A tryptophan on a helix of the target, a DNA polymerase helix-hairpin-helix motif domain-containing protein from Eubacteriales, lay among the side chains of a 69-residue, three-helix minibinder. All structures and binding outcomes described here were computed, not measured.

Target sequence: MFPKAHAVAYVMMAWRIAWYKVFYPLEYYCAFFSIRASSFNYDTMCFGKETLENHMKNITMKPKDMQTGRESDTLKDMRIVQEMYARGFEFLPIDLKIAQDVNFQIIDGKIMPALSTIEGLGDKAATAILLATKDGAFLSKDDFKQRTKTSQTVIDKLSEYGILGDIPQSNQLSFI

Starting binder: DNEEIYREFVEFIEINRELMPEKDFKLVIEYAVDYLKFMLEDYGLDDDVEELVEDMIDYLEDVLEELNQ

That tryptophan, target W15, was surrounded by binder F12, I13 and N16 from helix 1 and F25, V28, I29 and A32 from helix 2. Binder helix 3 lay against target A7, Y10 and V11. Each trial applied one or more swaps to the incumbent, the best binder so far, and was judged against it.

## Trial 1: L36W

L36W rendered the binder less potent at binding the target, according to the prediction. The leucine, in helix 2, had rested on target V11 and A14. The variant could not be placed reliably on the target, so its contacts were unknown. Tryptophan may have been too bulky for a space that suited leucine.

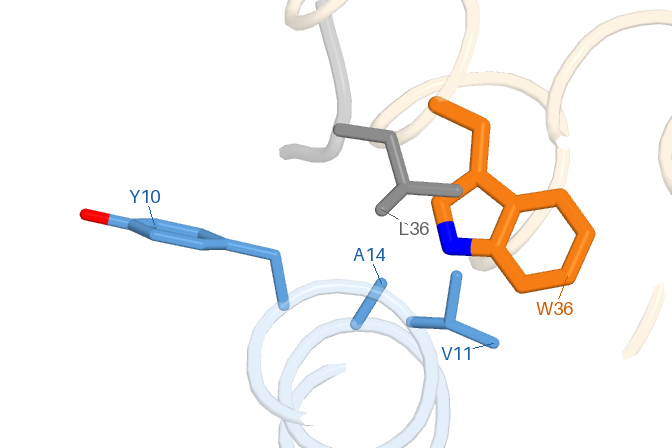
L36W near target Y10, V11 and A14, with the old side chain in gray, the new one in orange and target residues in blue. The close-ups each come from a single predicted structure, whose polar contacts are dashed; a bond that most other predictions lack is treated as absent in the text.

## Trial 2: Y31F+V49T

With Y31F+V49T in place, predicted binding was weaker than for the incumbent. Binder Y31, in helix 2, had touched target A18, K21, V22 and E83, while V49, in helix 3, had met target A7 and Y10. One swap removed a hydroxyl and the other put one into a hydrophobic contact. No dependable model of the complex emerged, and neither could be singled out.

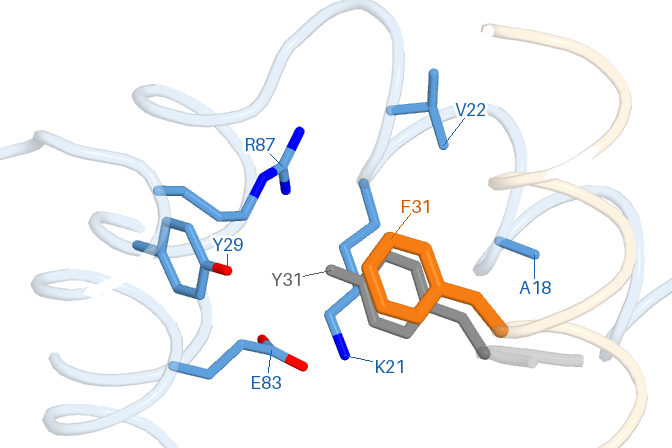
Y31F with target A18, K21, V22, E83 and R87.

## Trial 3: Y35E+M56F

With Y35E+M56F, the binder was expected to bind far more tightly. In helix 2, glutamate gave up the tyrosine's contact with target M13, kept A14 and I17, and formed a salt bridge with target R36. In helix 3, phenylalanine extended the methionine's contact with target V11 to A7. Binder D48, V49 and L52 also picked up target P3, H6 and K4, respectively.

Both charge pairing and fuller hydrophobic packing could have contributed. The pair was carried into the new incumbent.

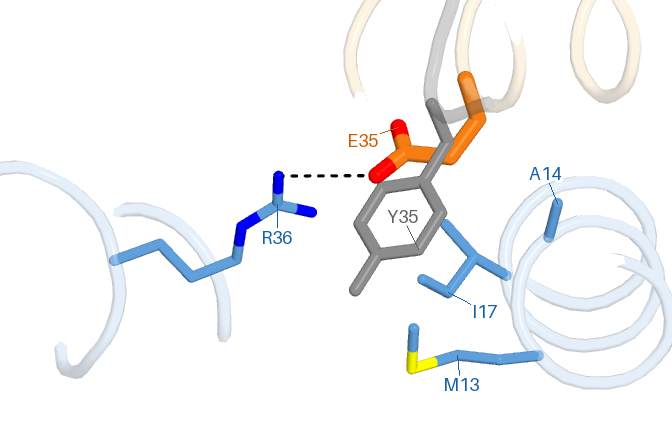
Y35E with target M13, A14, I17 and R36.

## Trial 4: Y31F+F56T

When Y31F+F56T was introduced, the predicted strength of the complex was essentially no different. Binder F31 kept the tyrosine's contacts with target A18, K21 and V22 and added E83 and R87. The smaller T56 held target V11 but lost A7, and helix 3 contacts with target P3 fell away. A gain may have offset a loss, and neither swap was kept.

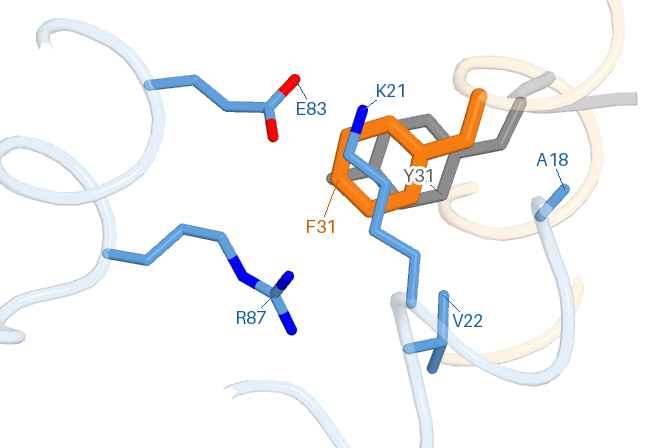
Y31F beside target A18, K21, V22, E83 and R87.

## Trial 5: D1W+Y31Q

For the D1W+Y31Q variant, the interface was predicted to bind worse. At the binder's N-terminus, aspartate had only grazed target K4, and tryptophan found no lasting partner. Binder Q31 hydrogen-bonded to target K21 and still touched A18, but lost V22. The new bond may have been poor compensation for an aromatic ring, although the terminal swap could also have cost something.

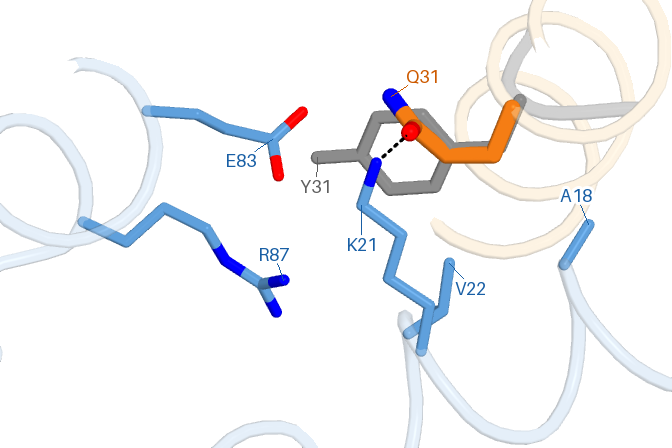
Y31Q with target A18, K21, V22, E83 and R87.

## Trial 6: Y31L+V49W

The Y31L+V49W mutant was predicted to bind about as avidly as the incumbent. Binder L31 retained target A18 and K21 but not V22. Binder W49 kept the valine's contacts with target P3, H6 and A7, lost Y10, and hydrogen-bonded to the backbone of P3. Meanwhile, binder E35 switched its salt bridge from target R36 to K21. These exchanges apparently balanced, and the incumbent stayed.

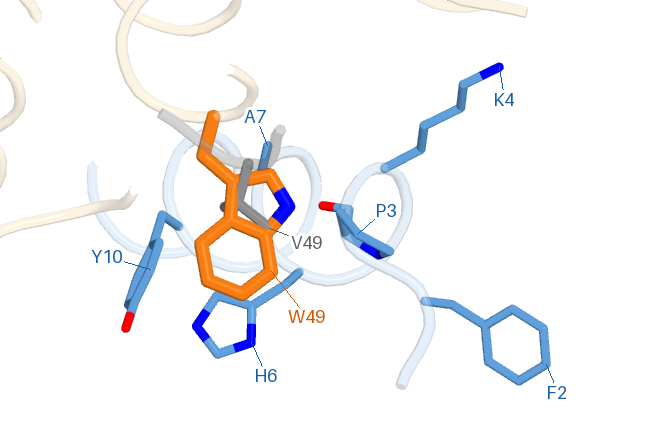
V49W with target P3, H6, A7 and Y10.

## Trial 7: N2Q+V53H

N2Q+V53H rendered the binder less potent in the prediction. At the start of helix 1, Q2 lost the asparagine's contact with target K4. In helix 3, H53 touched target Y10 instead of A7. Binder V49 came away from target H6 and Y10, and the E35 salt bridge to target R36 disappeared. A larger, polar histidine may have unsettled the hydrophobic packing, but it was not tested alone.

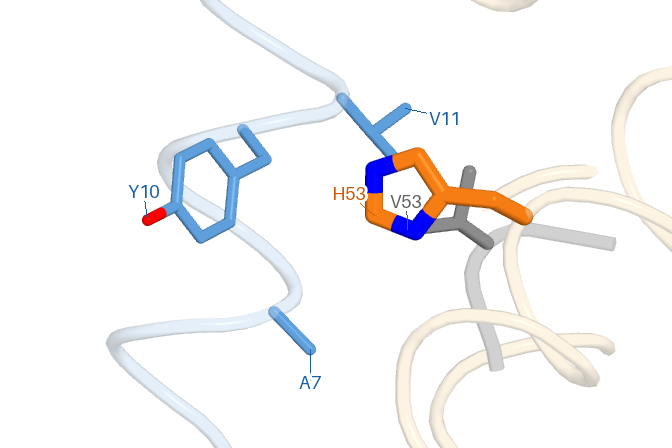
V53H with target A7, Y10 and V11.

## Trial 8: V28A+F38Y

With V28A+F38Y in place, computed binding was weaker than for the incumbent. Both swaps lay in helix 2. Valine had touched target W15, A18, W19 and V22, whereas alanine reached only W15. Binder F38 had brushed target R36, and tyrosine made no stable contact. Although binder Y31 gained a hydrogen bond to target R87, binder V53 and F56 both lost target A7. Thinner packing was a plausible cause, but either swap could have been responsible.

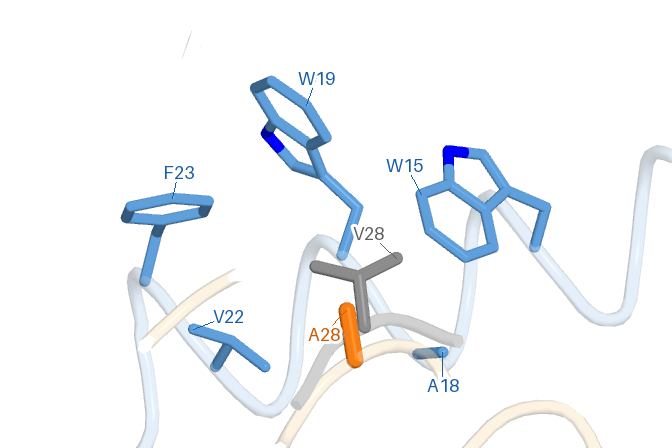
V28A with target W15, A18, W19, V22 and F23.

## Trial 9: Y31F

With Y31F alone, the binder was expected to bind more tightly, and the swap joined the incumbent. The ring kept target A18, K21 and V22 and added E83 and R87, even as binder E35 lost its salt bridge to target R36. Without a hydroxyl to accommodate, it probably settled better against the nonpolar portions of these side chains.

In hindsight, this cast suspicion on V49T in trial 2, albeit in a different background, and suggested that F56T had cancelled a benefit in trial 4.

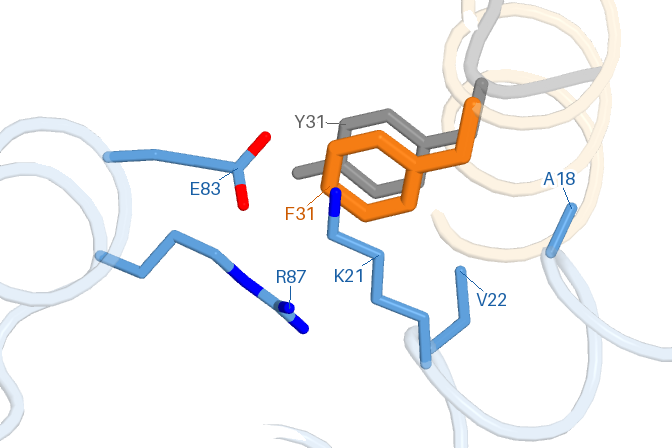
Y31F among target A18, K21, V22, E83 and R87.

## Trial 10: N16D+M20R

When N16D+M20R was introduced, the modelled complex was far weaker. Binder N16, in helix 1, had leaned on target W15, and aspartate now touched and hydrogen-bonded to both W15 and W19. In the following loop, R20 kept the methionine's contact with target F23 and added W19.

The richer contacts did not explain the result. One possibility was the cost of stripping water from charged groups beside this aromatic patch. The incumbent was retained.

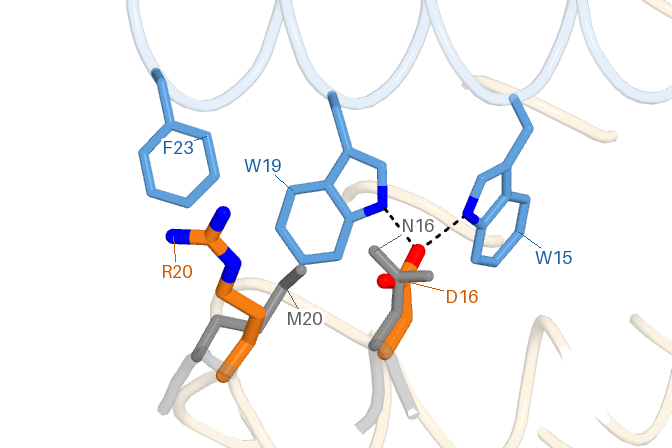
N16D+M20R with target W15, W19 and F23.

## Trial 11: F31A

For the F31A variant, the interface was predicted to bind worse. Alanine retained target A18 but could not reach K21, V22, E83 or R87. The salt bridge between binder E35 and target R36 returned without rescuing the design. As a lone swap, F31A gave good evidence that the ring's broad coverage mattered to the prediction.

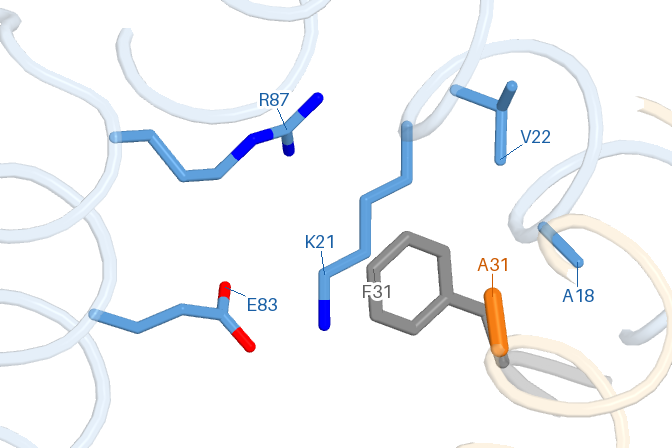
F31A with target A18, K21, V22, E83 and R87.

## Trial 12: F56G

The F56G mutant was expected to bind less avidly than the incumbent. Phenylalanine had covered target A7 and V11, and glycine held on to neither. Further along the interface, binder D48 and V49 lost target P3, and L52 lost target K4. The ring probably helped seat helix 3, and the flexibility of glycine may also have loosened the helix itself.

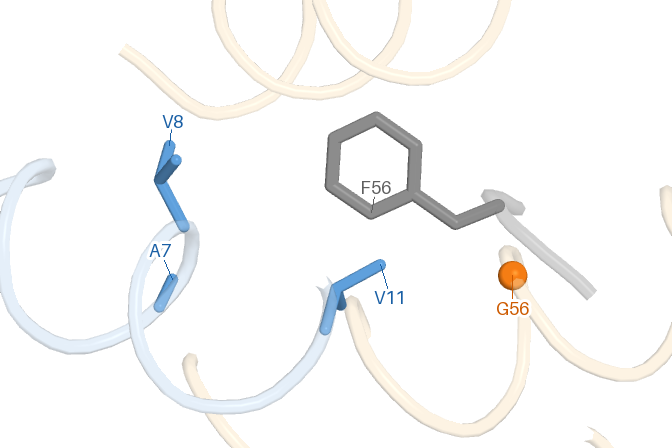
F56G with target A7, V8 and V11.

## Trial 13: V28A+D34Q

V28A+D34Q rendered the binder more potent in the prediction, and both swaps were carried forward. Binder A28 again kept only target W15. Further along helix 2, D34 had lacked a steady partner, whereas Q34 hydrogen-bonded to target K21 and E83. Binder F38 reached target I80, N16 hydrogen-bonded to target W15, and E35 regained target R36.

Glutamine is longer than aspartate and uncharged, and its amide can accept a hydrogen bond from lysine while donating one to glutamate. That made D34Q the likelier contributor, given V28A's presence in the unfavorable pair of trial 8, but no variant isolated it.

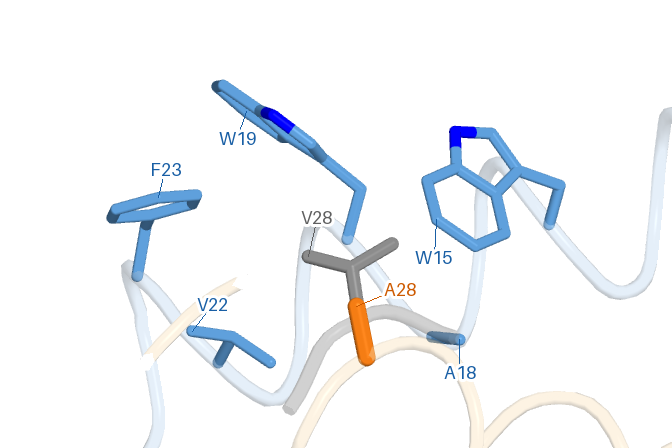
V28A beside target W15, A18, W19, V22 and F23.

## Trial 14: Y43L+V53I

With Y43L+V53I in place, predicted binding was stronger, and this variant became the incumbent. At the end of helix 2, leucine preserved the tyrosine's contact with target Y10. Binder V53 had by now drifted out of steady contact, but the longer isoleucine reached target A7 and Y10. Binder L52 gained target P3 and K4, while N16 lost its hydrogen bond to target W15. Snugger aliphatic packing around target Y10 may have explained the gain, with either swap contributing.

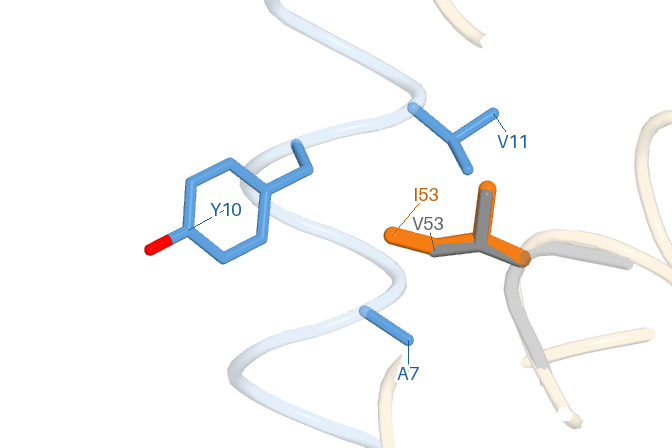
V53I with target A7, Y10 and V11.

## Trial 15: F25P+F31Y

With F25P+F31Y, the binder was expected to bind far less tightly. Early in helix 2, P25 lost the phenylalanine's contact with target W15. Binder Y31 hydrogen-bonded to target R87 but no longer touched E83. Helix 1 contacts shifted too, with F9, F12 and I13 losing target V11, M12 and W15, respectively.

Proline lacks a backbone NH and can distort a helix, so it probably added to the cost of undoing Y31F.

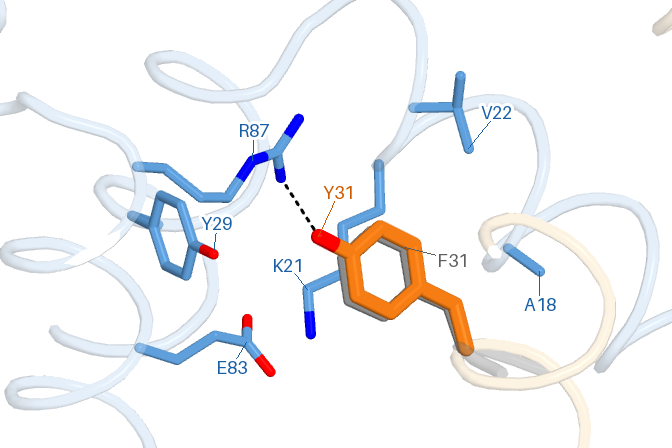
F31Y with target A18, K21, V22, E83 and R87.

## Trial 16: D24E+A28P

When D24E+A28P was introduced, the predicted complex was much weaker. Binder D24, early in helix 2, had lain against target V22 and F23, and glutamate kept neither contact. P28 touched target W19 and V22 as well as W15, but binder F12, N16 and M20 lost target M12, W15 and F23, respectively. A proline within the helix may have disturbed the surrounding fit, though D24E could have shared the blame.

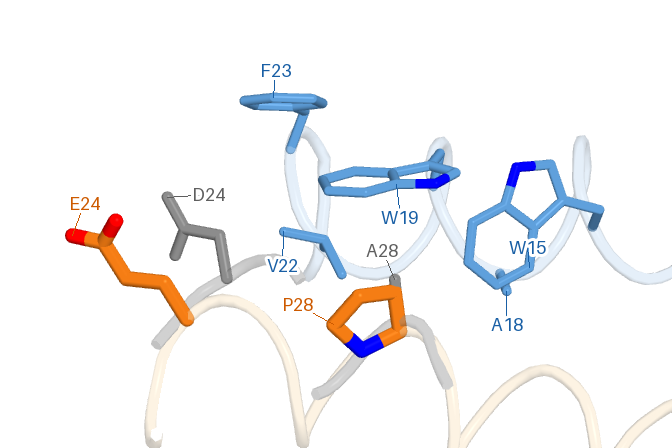
D24E+A28P with target W15, A18, W19, V22 and F23.

## Trial 17: N2L

For the N2L variant, the interface was predicted to bind about the same. Leucine touched target K4 just as asparagine had. Extra hydrophobicity apparently offered little at this end of helix 1, and the swap was not kept.

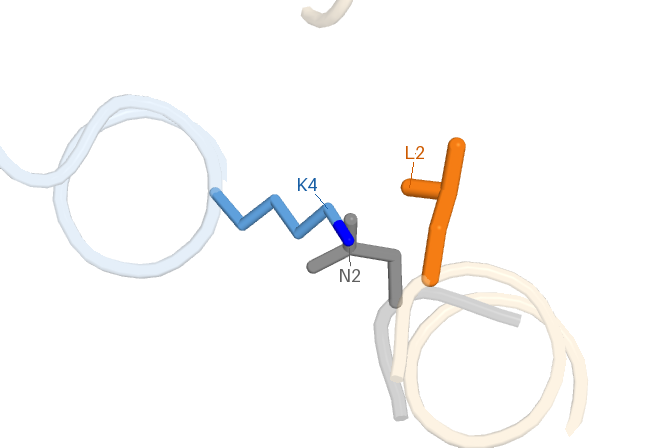
N2L with target K4.

## What the target wanted

The best design overall came from trial 14 and carried V28A+Y31F+D34Q+Y35E+Y43L+V53I+M56F. It was predicted to bind far better than the starting binder, with a confidently modelled interface.

Final binder: DNEEIYREFVEFIEINRELMPEKDFKLAIEFAVQELKFMLEDLGLDDDVEELIEDFIDYLEDVLEELNQ

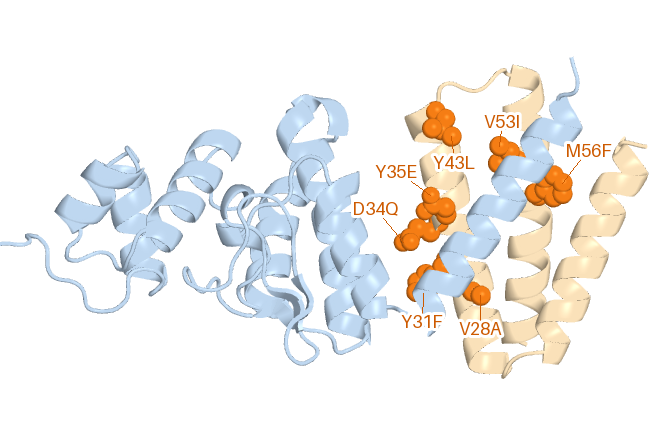
The final complex, with the target in pale blue, the binder in pale orange and side chains that differ from the start as orange spheres.

The predictions favored a largely hydrophobic core. Binder F12, I13, F25 and I29 stayed around target W15, and L36 stayed on target V11 and A14. The clearest preferences were for phenylalanine at binder position 31, spanning target A18, K21, V22, E83 and R87, and for a substantial side chain such as phenylalanine at position 56, over target V11. Around target A7 and Y10, the favored design used aliphatic residues: L43, V49, L52 and I53.

Polar residues were favored where the target offered matching partners, with binder Q34 between target K21 and E83 and binder E35 beside target R36. Both arrived in paired swaps, so their individual worth remained uncertain.

The predictions disfavored tryptophan at binder position 36, alanine at 31 and glycine at 56. From paired swaps, they also cautioned against prolines in helix 2, charges at positions 16 and 20, and threonine at 49 or histidine at 53. Added hydrogen bonds were no guarantee of stronger predicted binding, which seemed to depend on keeping the helices well packed against the target.